User: The target is the PTS EIIB type-3 domain-containing protein from Enterococcus.

Target sequence: MSIQNVLLLQEHPFKWNSPPRILANILKGEFDSNHLRIKVADYQKLKQQKVSANLILIEPTAKYLKPHVERLYGNQAKVEVMELNAYTALNAPLLIQQIQENLT

Starting nanobody, numbered sequentially: EVQLVESGGGLVQPGGSLRLSCAASGYTSSIYVMGWYRQAPGKGREFVAAILNDGTTFYADSVKGRFTISRDNSKNTVYLQMNSLRAEDTAVYYCAAELWNDWDSDYWGQGTQVTVSS

A model of the two together, with the target as the first chain:
């Protein structure tokens, strides 16, 4: 009974209609979440509050944050940039594939 | 139950000013960020400004230098000072908030109309 925590990271707070938030909602509605928990956070919140995560996927428009996130979480989580085509096309199946590839 | 109540909207001439207020109540954990979105007729909601619990502010490019967001933490109230208003600023302005414990959910007010017209 191992729960895998995936964090979709956006650059700025308070973006209610962002691709990370839209994709997270699609995944929660279409994916069995008994073993997978998906959260969305912005980088400012991540700096202020420690979050349990196995995988952090950074939105492509903020890929410059990768080394900063790795400094904070690299010993706890795999840090990658979200697949560009998943982001731009809101392609949840492609994002699920990326998640699965990085949790094995 | 989280409630956000906006006030301060109205009719103003181009170049004028308005100050919007939003008071939050009914929250079960502290509020991480409060801010404003707007929706003009026939358009989607667009980000305007936000202020974090630590005072950090963010603005849309279209309002930088004209709008100022501020927060009274003792009352959990956020203000939007809107100066140099233009016809393009005409919209329903919505207050919104995110709590520390609601990573995926935002709470919204009912909106207040701002109309910039001569």
């Amino acid at each position: 009974m191992s729960i895998q925590n995936v964090l979709l990271l956006q650059e700025h707070p308070f973006k209610w209609n962002s691709p990370p938030r839209i994709l997270a909602n699609i995944l929660k509605g279409e994916f069995d979440s008994n073993h997978l928990r998906i959260k969305v956070a912005d980088y400012q919140k991540l700096k202020q509050q420690k979050v349990s995560a196995n995988l952090i996927l950074i939105e492509p428009t903020a890929k410059y944050l990768k080394p900063h996130v790795e400094r904070l979480y690299g010993n706890q989580a795999k840090v990658e940039v979200m697949e560009l085509n998943a982001y731009t096309a809101l392609n949840a199946p492609l994002l699920i594939q990326q998640i699965q590839e990085n949790l094995t | 139950e989280v409630q956000l109540v906006e006030s301060g909207g109205g009719l103003v001439q181009p170049g004028g000013s308005l100050r919007l207020s939003c008071a939050a109540s009914g929250y079960t954990s502290s509020i991480y960020v409060m801010g404003w979105y707007r929706q003009a007729p026939g358009k989607g909601r667009e980000f305007v400004a936000a202020i974090l619990n630590d005072g950090t502010t963010f603005y849309a490019d279209s309002v930088k230098g004209r709008f100022t967001i501020s927060r009274d933490n003792s009352k959990n109230t956020v203000y939007l000072q809107m100066n140099s208003l233009r016809a393009e600023d005409t919209a329903v302005y919505y207050c919104a908030a995110e709590l520390w414990n609601d990573w995926d959910s935002d709470y919204w007010g009912q909106g207040t109309q701002v109309t910039v017209s001569s």

Advisor: Every structure and binding effect described here is computed rather than measured.

User: What do the nanobody replacements N53W and N101D do in the first round?

Advisor: Predicted affinity rises sharply, making this the running best. In CDR2, N53 only grazes target Q48, whereas W53 lays its broad ring against Q44 and Q48. In CDR3, N101 has no steady partner, while D101 hydrogen-bonds to target Q49. Either replacement could contribute.

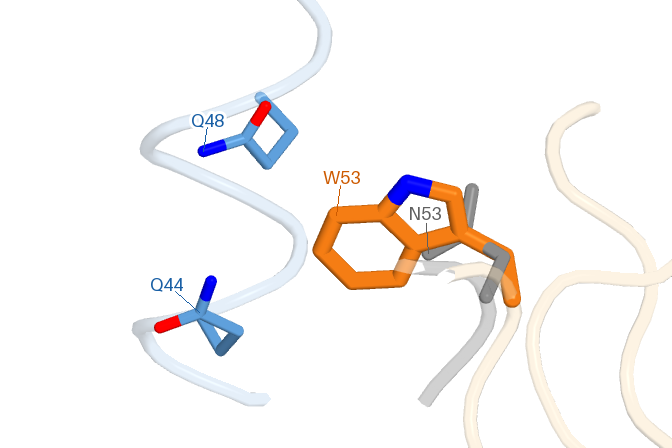
N53W beside target Q44 and Q48, with the old side chain gray, the new one orange and target residues blue. In every panel, a dashed line is a polar contact in that particular model; only those that persist from model to model count as bonds in the text.

User: Building on that, what about V33S, W53N and F58Y?

Advisor: The modelled interaction gets much weaker, so they are dropped. In CDR1, polar S33 loses valine's contact with target W16. N53 gives up the tryptophan's packing, and position 58 shifts from target F14 to P13. Reduced nonpolar contact is a plausible cause.

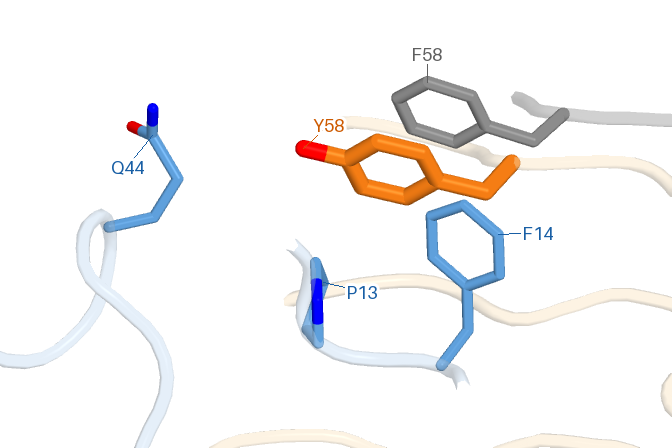
F58Y with target P13, F14 and Q44.

User: And F58H, D101Y and D102S?

Advisor: The calculation strongly disfavors them. H58 still touches target F14, but Y101 trades the hydrogen bond to target Q49 for packing, and S102 loses a backbone hydrogen bond to target K45. Removing two acids near that lysine may also cost electrostatic attraction.

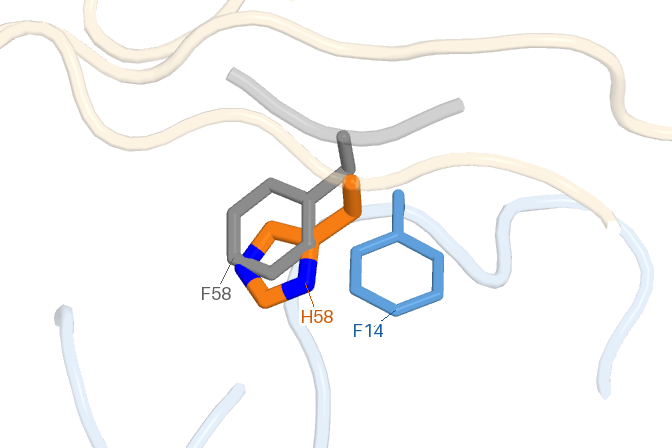
F58H with target F14.

User: How do L52S and D104N fare?

Advisor: Predicted affinity falls, and the running best stands. Binder L52 rests on target P13 and F14, a nonpolar patch where the small, polar serine makes no steady contact. Position 104 still touches target K28 but loses its backbone hydrogen bond.

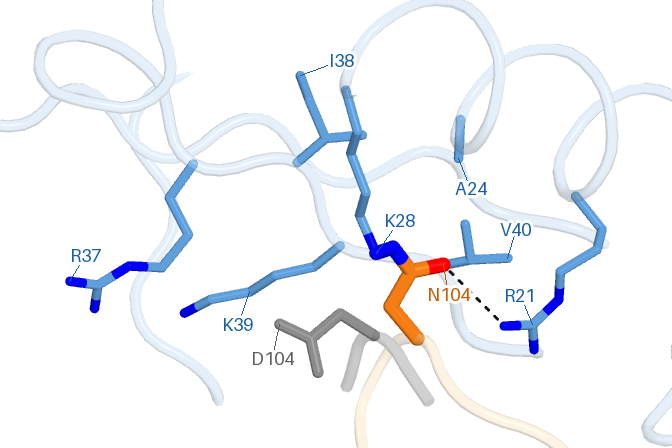
D104N with target R21, A24, K28 and R37 through V40.

User: What happens with Y32F, A96S and L99M?

Advisor: The predicted effect is strongly negative, with no reliable placement of the nanobody. In the running best, Y32 hydrogen-bonds to target D42 and the K45 backbone, A96 touches target W16, and L99's backbone bonds to K45. Phenylalanine lacks tyrosine's hydroxyl, which may matter, but the new contacts cannot be judged.

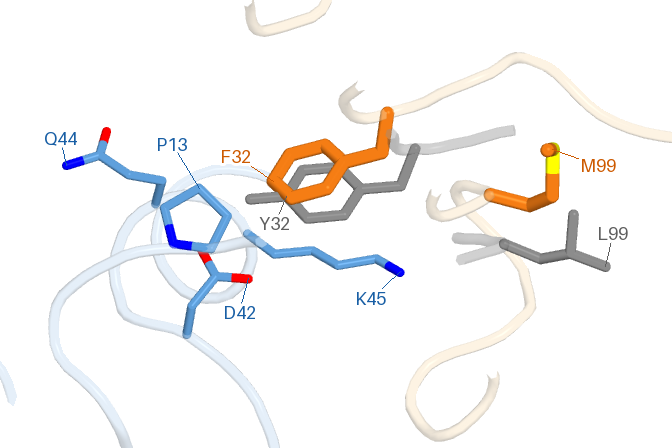
Y32F and L99M with target P13, D42, Q44 and K45.

User: What about V33A, F58K and L99I?

Advisor: These are expected to help, and they enter the running best. A33 keeps valine's contact with target W16 and adds F14, so a small nonpolar group seems sufficient. K58 lies against F14 as phenylalanine did, presumably through its hydrocarbon stem, and I99 preserves the backbone bond to target K45. No single replacement can be credited.

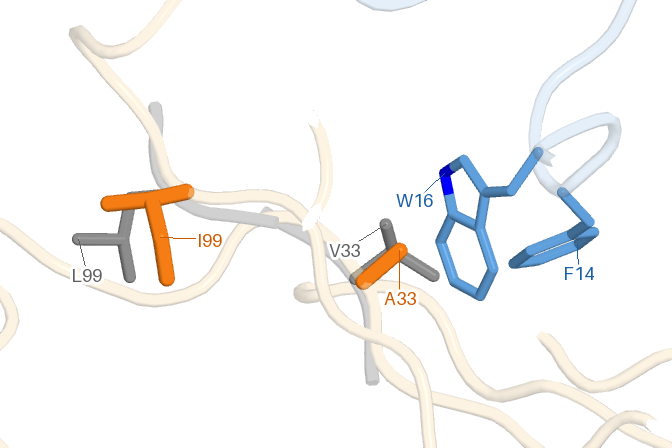
V33A and L99I with target F14 and W16.

User: From there, what do E98S, W100Y and W103F do?

Advisor: The modelled interaction gets far weaker, and no convincing complex emerges. Binder E98 normally forms salt bridges with target R21 and K45 and hydrogen-bonds to W16. W100 covers target K45, Q48 and Q49, while W103 spans K39, A41, K45, Q49 and V51. Losing the charge and shrinking both rings probably undermines CDR3's hold.

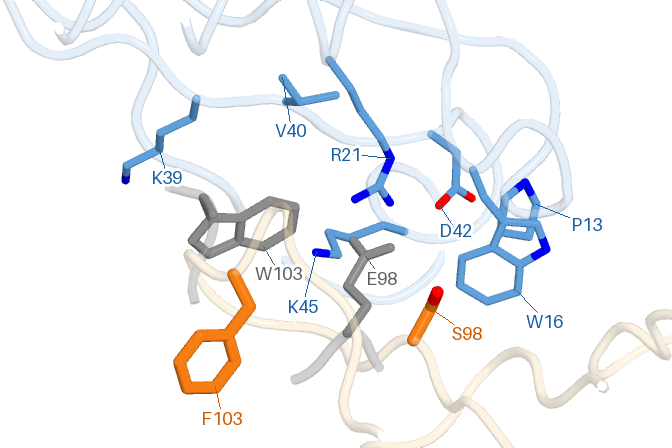
W103F and E98S with target P13, W16, R21, K39, V40, D42 and K45.

User: And M34V with W100L?

Advisor: Predicted affinity drops steeply, leaving the binding arrangement uncertain. Binder M34 only brushes target W16, whereas W100 lies across the helix at K45 and Q48. Leucine offers less surface, though valine at 34 could also disturb the nanobody's own packing.

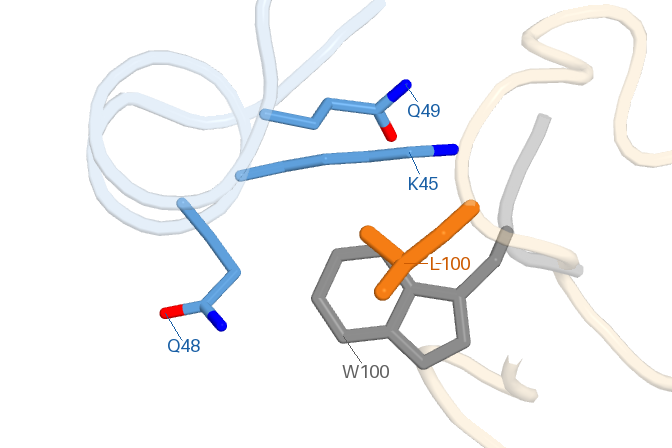
W100L with target K45, Q48 and Q49.

User: What if W100L comes with T56S and D101L?

Advisor: This is also expected to hurt badly. L100 reaches target K45 and Q49 but misses Q48, which tryptophan covers. L101 merely leans on Q49, without aspartate's side-chain and backbone hydrogen bonds. S56 loses only a marginal touch on target F14, so the CDR3 replacements look more responsible.

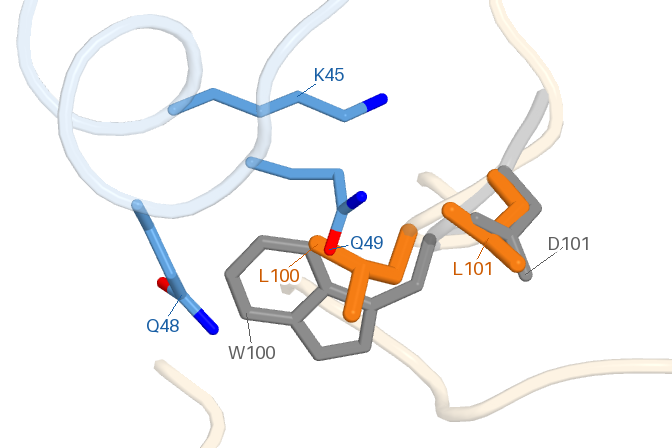
W100L and D101L with target K45, Q48 and Q49.

User: How about D54T, D104N and S105G?

Advisor: The calculation favors this set, which becomes the running best. Position 54 has no steady target contact before or after, N104 keeps the backbone bond to target K28, and G105, like serine, barely reaches the target. Binder D101 even loses its side-chain bond to Q49, so the contacts don't explain the gain. D104N's success in this company does point to L52S as the likelier problem earlier.

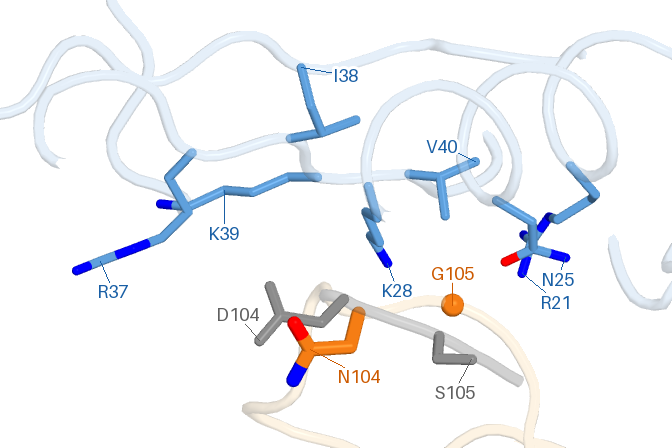
D104N and S105G with target R21, N25, K28 and R37 through V40.

User: On that design, what comes of Y32Q, L52F and I99Y?

Advisor: Predicted affinity falls a long way, with no trustworthy pose to inspect. Glutamine removes the ring that Y32 sets against target P13, D42 and K45. Bulkier residues might also crowd L52's place on target P13 and F14, or displace I99's backbone from K45.

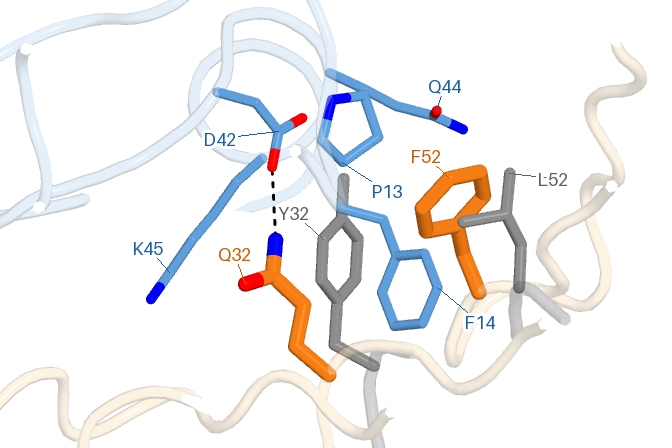
Y32Q and L52F with target P13, F14, D42, Q44 and K45.

User: What about M34V, E98W and D106N?

Advisor: They are heavily disfavored by the calculation, which cannot settle on a binding mode. Binder E98 and D106 both pack on target W16 and form salt bridges with R21, and these replacements neutralize both. That is a plausible cause, although M34V, at the edge of W16, has now appeared in two unresolved complexes.

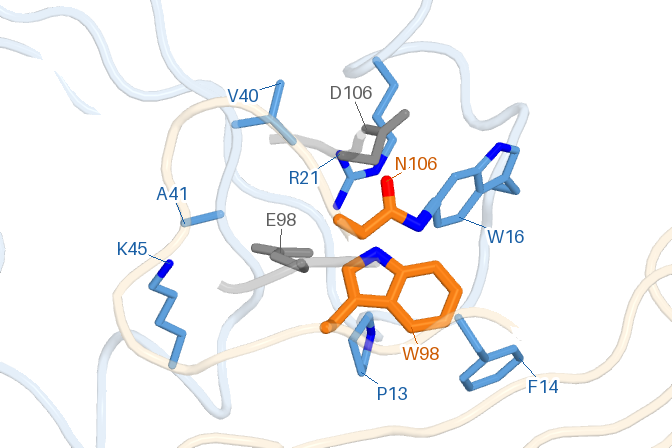
E98W and D106N with target P13, F14, W16, R21, V40, A41 and K45.

User: And A97L with I99E?

Advisor: The predicted effect is large and negative. Direct contacts hardly change: position 97 still skims target W16, and 99 keeps its backbone bond to K45. However, binder D101 and D102 lose their backbone bonds to target Q49 and K45, suggesting that CDR3 shifts.

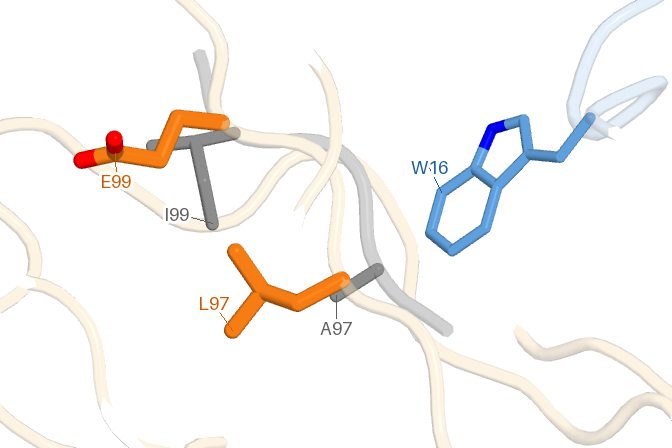
I99E and A97L with target W16.

User: What do K58R and D101Y do?

Advisor: The modelled interaction weakens greatly. R58 touches target F14 as lysine does, and Y101 keeps the backbone bond to target Q49 while adding packing. The contacts offer no clear explanation, though every round that replaces D101 with a larger, uncharged residue fares poorly.

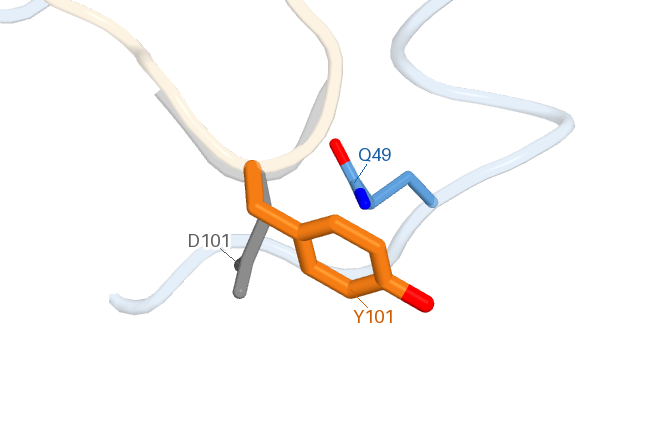
D101Y with target Q49.

User: How do L52I, W100F and D106Y compare?

Advisor: They are expected to hurt. I52 keeps target F14 but loses P13, and F100 keeps target Q49 but loses K45 and Q48. Y106 still touches target W16 and R21 but cannot form aspartate's salt bridge. Each gives something up, so the cost may be shared.

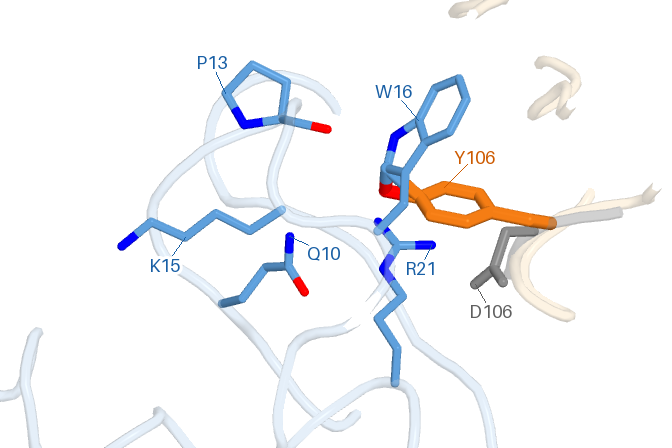
D106Y with target Q10, P13, K15, W16 and R21.

User: And Y32W, A96V and N104L?

Advisor: Predicted affinity falls sharply, and the running best stays. W32 still hydrogen-bonds to target D42, but loses P13 and the K45 backbone bond while reaching Q44 and Q48. V96 stays on target W16. L104 packs on target A24 and K28 without asparagine's backbone bond. Binder D101 and D102 lose their backbone bonds too, so added bulk may unseat CDR3.

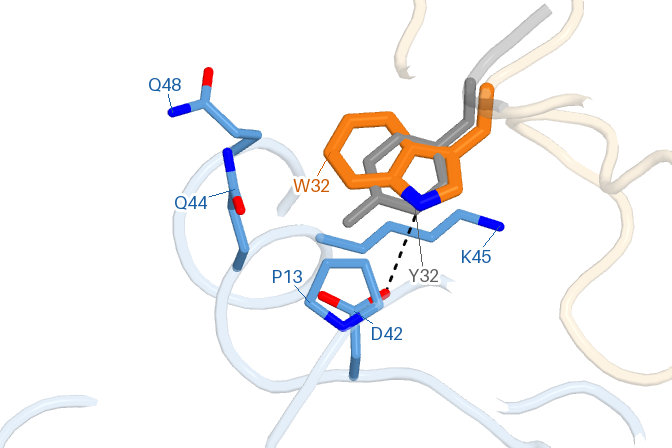
Y32W with target P13, D42, Q44, K45 and Q48.

User: Which design is best overall?

Advisor: The one carrying V33A, N53W, D54T, F58K, L99I, N101D, D104N and S105G. Its predicted affinity is far above the starting design's, and its modelled interface is confident.

Final sequence: EVQLVESGGGLVQPGGSLRLSCAASGYTSSIYAMGWYRQAPGKGREFVAAILWTGTTKYADSVKGRFTISRDNSKNTVYLQMNSLRAEDTAVYYCAAEIWDDWNGDYWGQGTQVTVSS

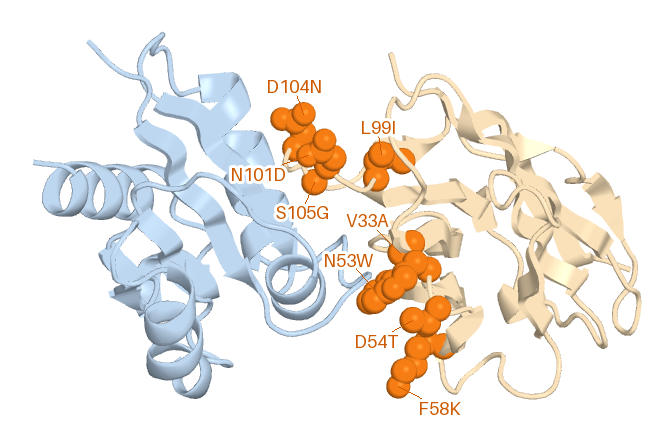
The final complex, with the target pale blue, the binder pale orange and side chains that differ from the start as orange spheres.

User: What does this target want from a binder?

Advisor: The predictions favor nonpolar cover for the target's P13, F14 and W16 loop: leucine at binder position 52 and a small nonpolar residue at 33, supported by framework Y37, F47 and W108. They favor acids at 98 and 106 facing target R21, with E98 also reaching K45.

Around target D42 through Q49, the preferred binder residues are tyrosine at 32, for its ring and hydroxyl, tryptophans at 100 and 103, and aspartate at 101. W53 accompanies the largest predicted gain, though it makes no steady contact in the final model. CDR3 should keep its backbone hydrogen bonds to target K28, V40, K45 and Q49.

The calculation disfavors sets that put serine at 33 or 52, shrink the CDR3 tryptophans, neutralize E98 or D106, replace Y32, or add bulk at 96, 97 or 101. Because replacements always come in groups, each single-position preference remains an inference.